A nanobody against a single-stranded DNA-binding protein

The binder covers a stretch of β-sheet, and the edge of a nearby helix, on a single-stranded DNA-binding protein from Enterobacteriaceae. This surface mixes hydrophobic side chains with polar and charged ones. All structures and binding effects described here are computed, and none has been measured.

The target: MAKGINRVTLVGYLGQEPKIFREAEIAVAKLSLATSEEWTDKLTGEEKKQTEWHHVTLFGKLADVAEKFLHTGSLIFVEGQLQTHRWKDQSDIERYTTEIVVKHGGTMQMLGQATGTQSELLASSPIDFDEDA

The starting nanobody: QVQLQESGGGLVQPGGSLRLSCAASGRTSNLLLVSWFRQAPGKEREFVAVAKWSGDFAFYADSVQGRFTVSRDDAKNTVYLQMNSLKPEDTAVYYCAILRSLSSGGFQQYWGQGTQVTVSA

Numbering runs sequentially along each chain, without an antibody scheme. At the start, the binder's framework residues F37 and F47, together with V50 of CDR2, gather around target L111. The binder's K52, F57 and F59, also in CDR2, span target T9, V11, F77 and E79. Binder L33 in CDR1 meets target F77 and Q109, and binder F107 in CDR3 meets target L62 and T107. Every mutation is in the binder, and each mutant is made from, and compared with, the running best.

Does K52R/Q109M improve or worsen binding to the target? It is predicted to worsen it. Binder K52 lies against target F77 and forms a salt bridge with target E79, while the binder's Q109 only grazes the target's Q109. Arginine keeps the positive charge in a larger, flatter group, which may fit less well. The mutant cannot be placed reliably on the target, however, and neither mutation can be singled out.

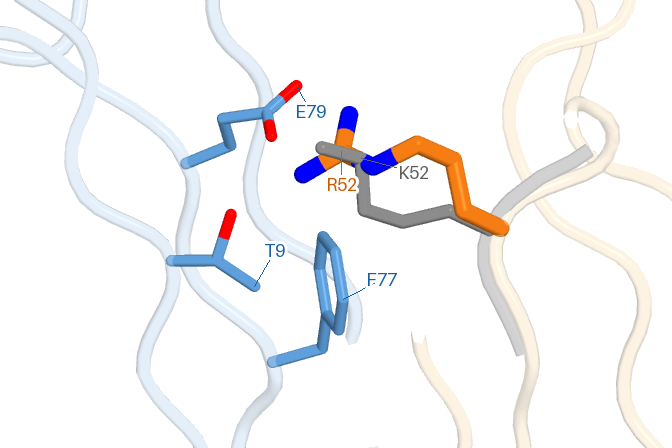
K52R beside target T9, F77 and E79, with the old side chain gray, the new one orange and the target's residues blue. The close-ups each come from a single predicted structure, whose polar contacts are dashed; the description keeps to bonds found in a majority of the models.

Does L32Q reduce the binder's affinity? No, the predicted affinity stays about the same. The leucine only brushes target T107, and the glutamine finds no lasting partner as the binder moves a little. So faint a hydrophobic contact seems cheap to lose. The starting design remains the running best.

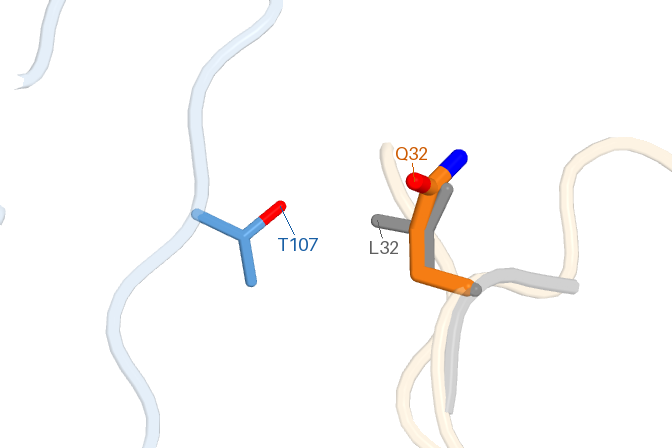
L32Q with target T107.

Is L33F/F107L a gain or a loss for binding? It is a large predicted loss. Binder L33 rests on target F77 and Q109, and binder F107 on target L62 and T107, but the mutant has no dependable bound position. A ring at 33 may crowd the sheet, or leucine at 107 may suit its site poorly. The pair does not tell us which.

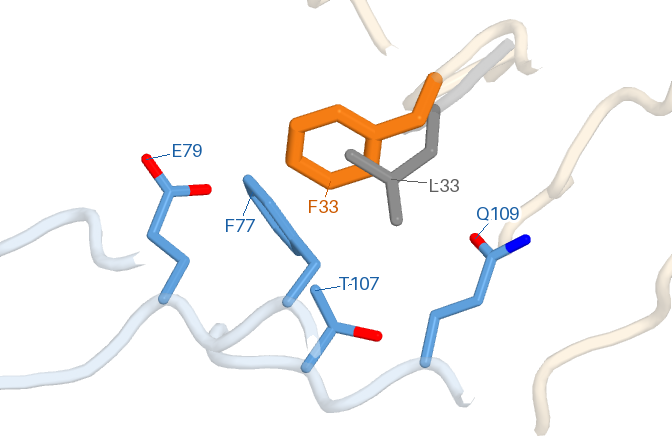
L33F among target F77, E79, T107 and Q109.

Can you tell whether L33K improves or worsens binding? Neither; it looks neutral in the prediction. Lysine's hydrocarbon stem keeps the leucine's contacts with target F77 and Q109, and the new side chain adds a hydrogen bond to the latter. As the binder adjusts, its K52 gains a hydrogen bond to target T9, but its K52 and F57 leave target F77, and its F107 trades target L62 for G106. These changes plausibly cancel, and the mutation is not kept.

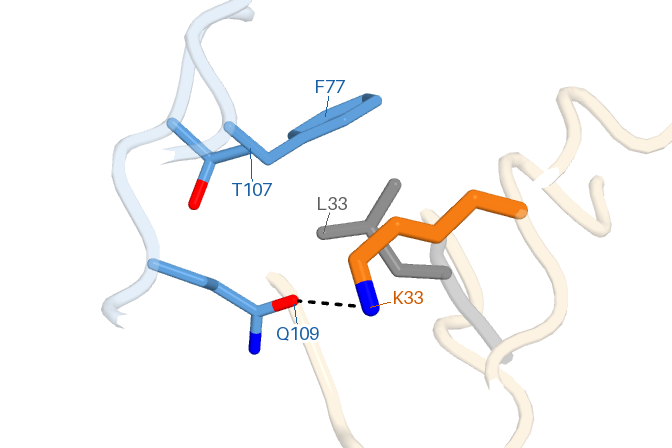
L33K with target F77, T107 and Q109.

Does L33Q/L99S lower affinity? Yes, it is expected to. Binder Q33 still touches target F77, but a hydrogen bond replaces the leucine's packing against target Q109. Binder S99 also bonds to that glutamine, where L99 only skimmed it and target T107. Polar groups give up water to form such bonds, which may explain why they fail to repay the removal of both leucines.

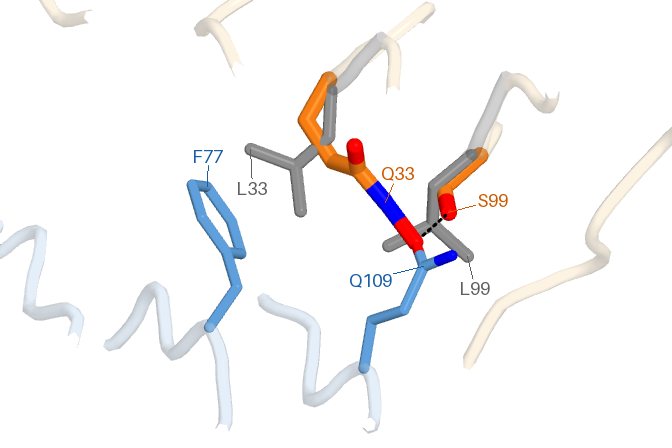
L33Q/L99S with target F77 and Q109.

Would you call F59V a gain or a loss? The prediction is a heavy loss. The phenylalanine covers target V11, and with valine the binder no longer docks convincingly. Valine is hydrophobic too, so the likely trouble is that a short, branched side chain cannot replace a broad ring here.

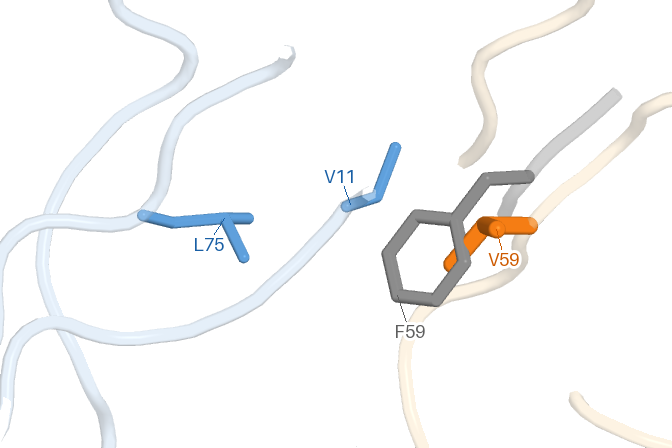
F59V near target V11 and L75.

Does F107Q help or harm binding? It is predicted to help. The phenylalanine lies on target L62 and T107, whereas the glutamine, with the binder slightly repositioned, hydrogen-bonds to the backbone of target G106. An amide can satisfy an exposed backbone group as a phenyl ring cannot, which may be its advantage in this arrangement. F107Q becomes the running best.

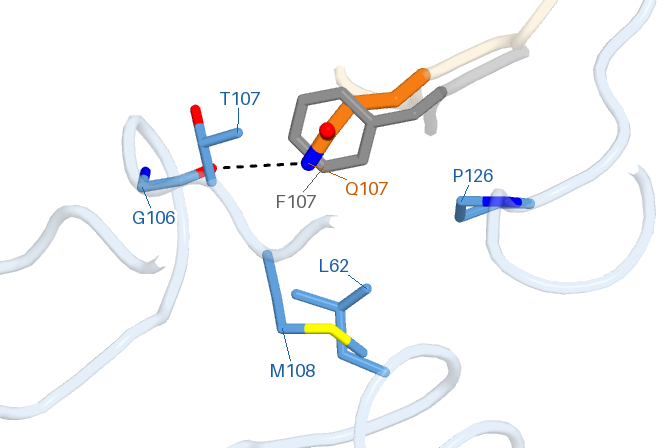
F107Q with target L62, G106, T107, M108 and P126.

Does L32K weaken the binder's affinity? No, it raises the predicted affinity. The lysine itself only brushes target G105 and T107, much as the leucine brushed T107. The benefit may be indirect: the binder resettles, its K52 meets target T9, and its Q107 rests on target L62 while moving its hydrogen bond from the backbone of target G106 to that of M108. L32K joins F107Q in the running best.

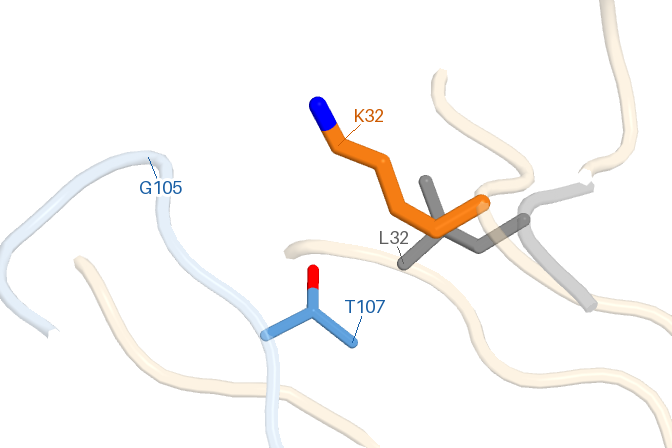
L32K beside target G105 and T107.

Is F59W a gain or a loss? Seemingly neither; the prediction is a wash. Tryptophan keeps the contact with target V11 and extends to target L75, while a small shift brings binder Q1 and E44 against the target's tail. The site appears to accept a larger ring without rewarding it, so phenylalanine stays.

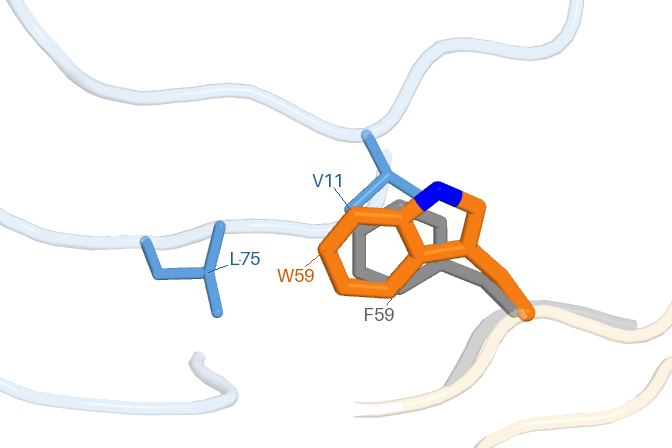
F59W with target V11 and L75.

Does F59L improve or worsen binding? It worsens predicted binding greatly. Leucine still touches target V11, and the displaced binder even forms salt bridges from its R27 and R100 to D130 in the target's tail. The contacts alone do not explain the drop. Taken with valine and tryptophan, the result suggests that position 59 needs a flat aromatic face.

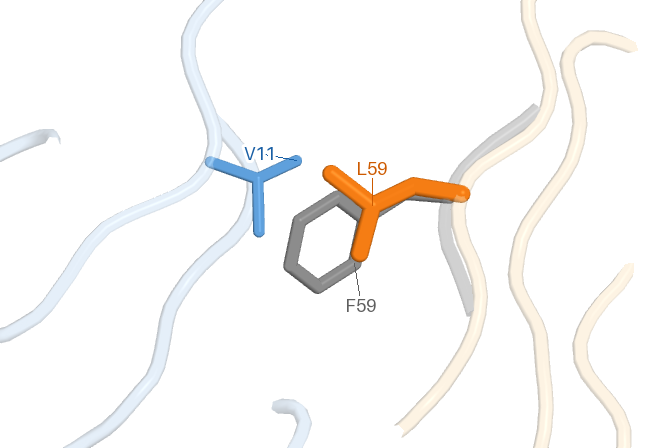
F59L with target V11.

Does F57Y reduce affinity? Yes, according to the prediction. The phenylalanine touches target T9, V11 and F77, but tyrosine keeps only T9, and binder K52 loses its contact and hydrogen bond with that threonine. The added hydroxyl may be awkward to accommodate beside these hydrophobic side chains, disturbing the neighbouring lysine as well.

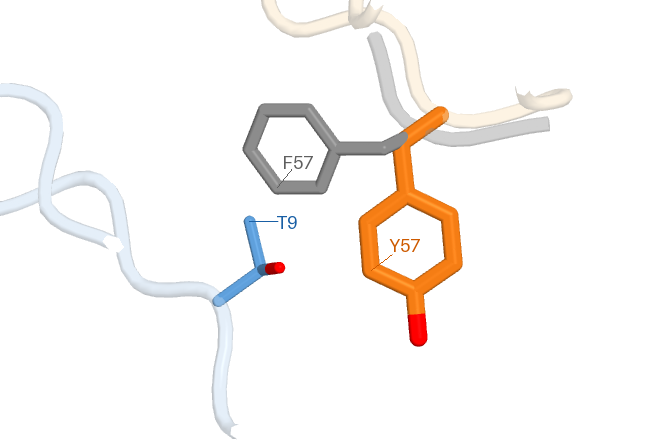
F57Y with target T9.

Does Q108Y count as a gain or a loss? It comes out as a predicted gain. The glutamine has no stable partner, while the tyrosine lies against target Q109 and the binder adopts a different orientation. In this arrangement binder Q107 rests on target F69 and M110, and the backbone of binder G106 hydrogen-bonds to target M108, Q109 and M110. The ring may help seat CDR3 along that strand, so the gain probably reaches beyond its own contact. Q108Y is added to the running best.

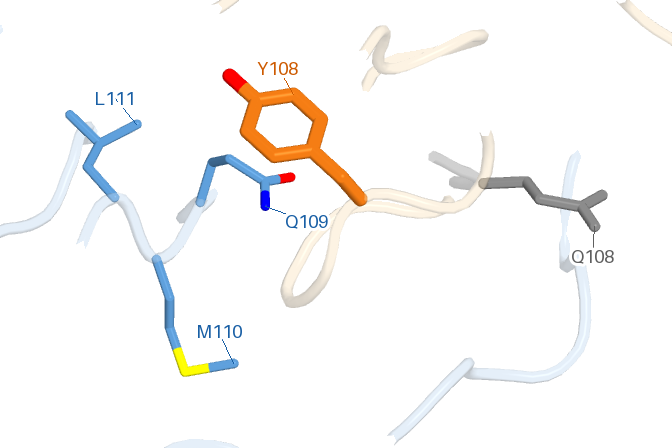
Q108Y with target Q109, M110 and L111.

Does R27L improve or worsen binding to the target? It worsens the modelled binding. Neither arginine nor leucine holds on to the target, and as the binder shifts its K32 actually gains contacts, including a salt bridge with target E79. The contacts therefore leave the loss unexplained. An effect on the shape of CDR1 is one possibility.

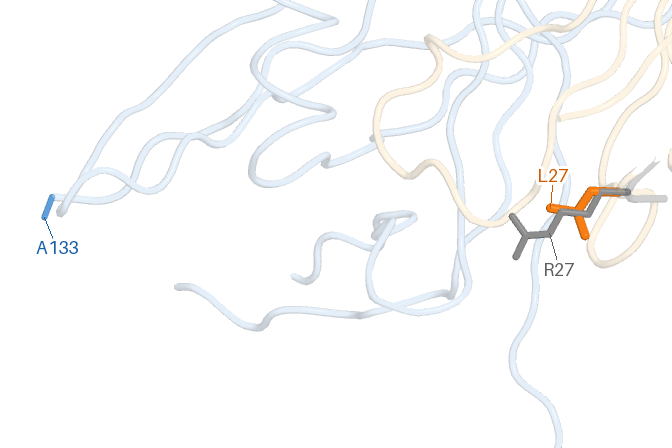
R27L with target A133.

Does F59W, tried now on the design carrying Q108Y, reduce affinity? No, it leaves the predicted affinity about as it is. Tryptophan again covers target V11 and L75, this time without moving the binder. Either aromatic ring seems sufficient, and the running best keeps F59.

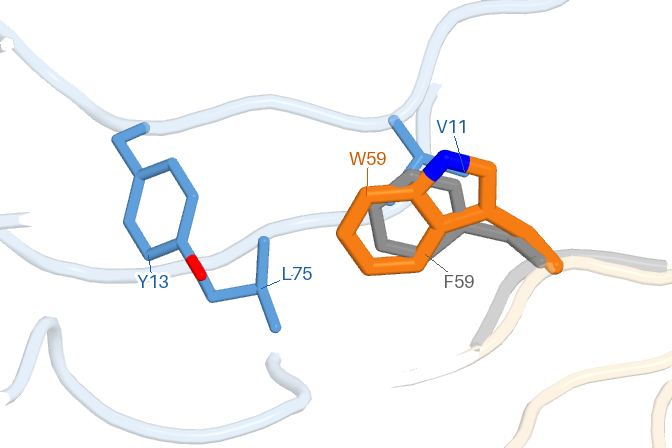
F59W with target V11, Y13 and L75.

Is L33I/Q107S a gain or a loss? It is computed to be a large loss. Binder I33 keeps the leucine's contacts with target F77 and Q109, but S107 gives up the glutamine's hold on target F69 and M110. Binder G106 also loses its hydrogen bonds along target M108 to M110, and a new bond between the two chains' Q109 residues does not compensate. Serine may be too short to steady CDR3, though a contribution from the isoleucine cannot be excluded.

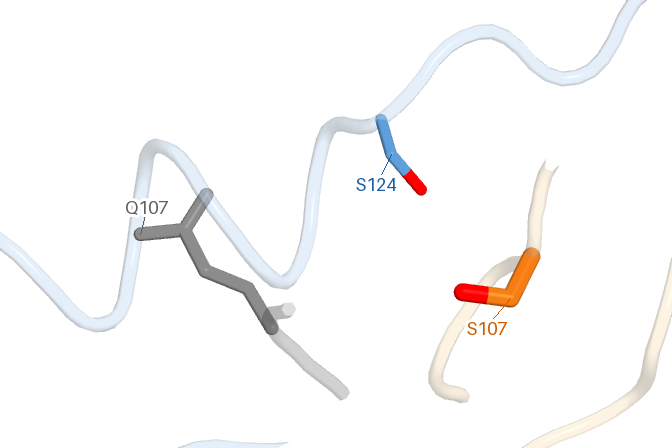
Q107S with target S124.

Does F57I/L102S improve or worsen binding? It improves predicted binding. Of the phenylalanine's partners, target T9, V11 and F77, isoleucine keeps only T9. Binder S102 loses the leucine's packing and backbone hydrogen bond with target T107. In exchange, binder K32 now lies against T107 and hydrogen-bonds to it, and binder K52 settles on target F77. The smaller side chains may make room for the lysines, but neither mutation can take the credit alone. Since tyrosine at 57 sheds the same contacts and fares worse, those contacts alone cannot decide the outcome. Both mutations enter the running best.

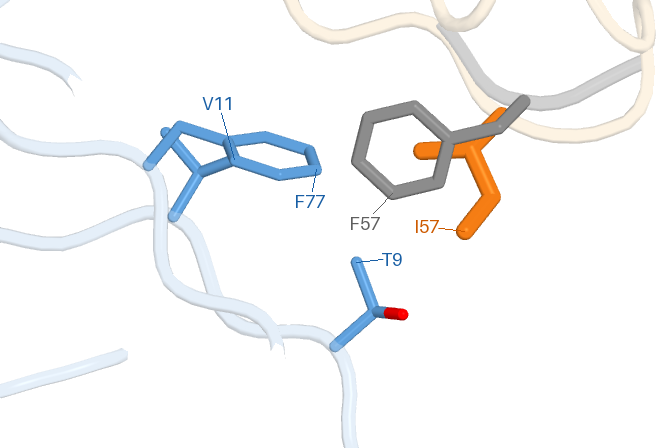
F57I with target T9, V11 and F77.

Does Q107F, which restores the original residue, cost affinity? No, the prediction is essentially unchanged. Glutamine and phenylalanine both rest against target F69 and M110. Glutamine's earlier advantage came with a hydrogen bond in another arrangement, and here it seems enough for a side chain to reach these hydrophobic partners. Q107 stays.

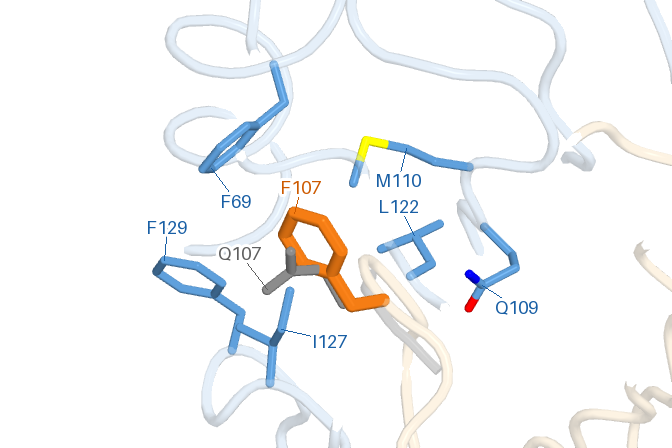
Q107F with target F69, Q109, M110, L122, I127 and F129.

Is F59E a gain or a loss for binding? A severe loss is predicted. Phenylalanine now covers both target V11 and L75, while glutamate touches only V11. The binder slips, and its S104 loses both its contact with target L62 and its backbone hydrogen bond to target M108. Replacing the ring with a charge against a hydrophobic patch probably unsettles the wider interface.

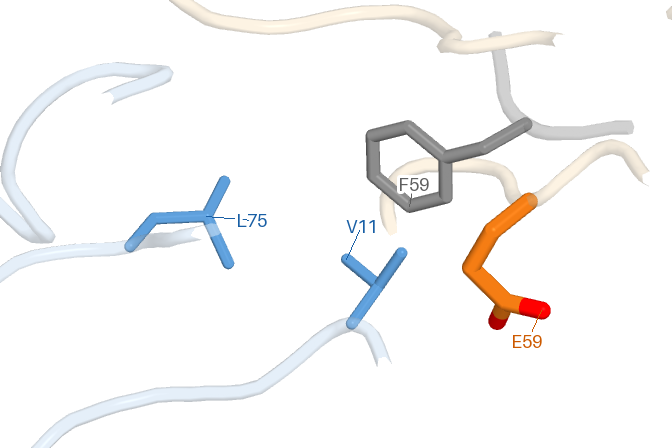
F59E with target V11 and L75.

The best design overall carries L32K, F57I, L102S, F107Q and Q108Y. It is predicted to bind far better than the starting nanobody, with a confidently modelled interface.

Its sequence: QVQLQESGGGLVQPGGSLRLSCAASGRTSNLKLVSWFRQAPGKEREFVAVAKWSGDIAFYADSVQGRFTVSRDDAKNTVYLQMNSLKPEDTAVYYCAILRSSSSGGQYQYWGQGTQVTVSA

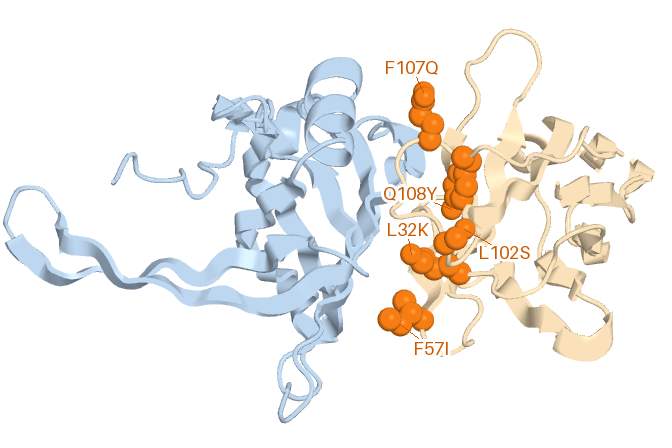
The whole final complex, with the target pale blue, the binder pale orange and the side chains that differ from the start as orange spheres.

The predictions favor, most clearly, an aromatic ring at binder position 59 over target V11 and L75. Phenylalanine or tryptophan serves, while valine, leucine and glutamate are to be avoided. Binder F37, F47 and V50 supply hydrophobic cover for target L111, though none was varied.

In CDR3, the favored design pairs the backbone of S104 and G106 with the target strand from M108 to M110. It sets a tyrosine at binder position 108 against target Q109, and uses glutamine or phenylalanine at binder position 107 to reach target F69 and M110. Serine there, tested only alongside L33I, fares badly.

Across the sheet, the predictions favor lysine at binder position 32 beside target T107, and the original K52 between target F77 and E79. Binder position 33 accepts leucine or lysine against target F77 and Q109. Isoleucine at 57 is favored together with serine at 102, whereas tyrosine at 57 and leucine at 27 are best avoided. Extra hydrogen bonds or salt bridges alone are a poor guide, since several mutants gain them and still lose predicted affinity.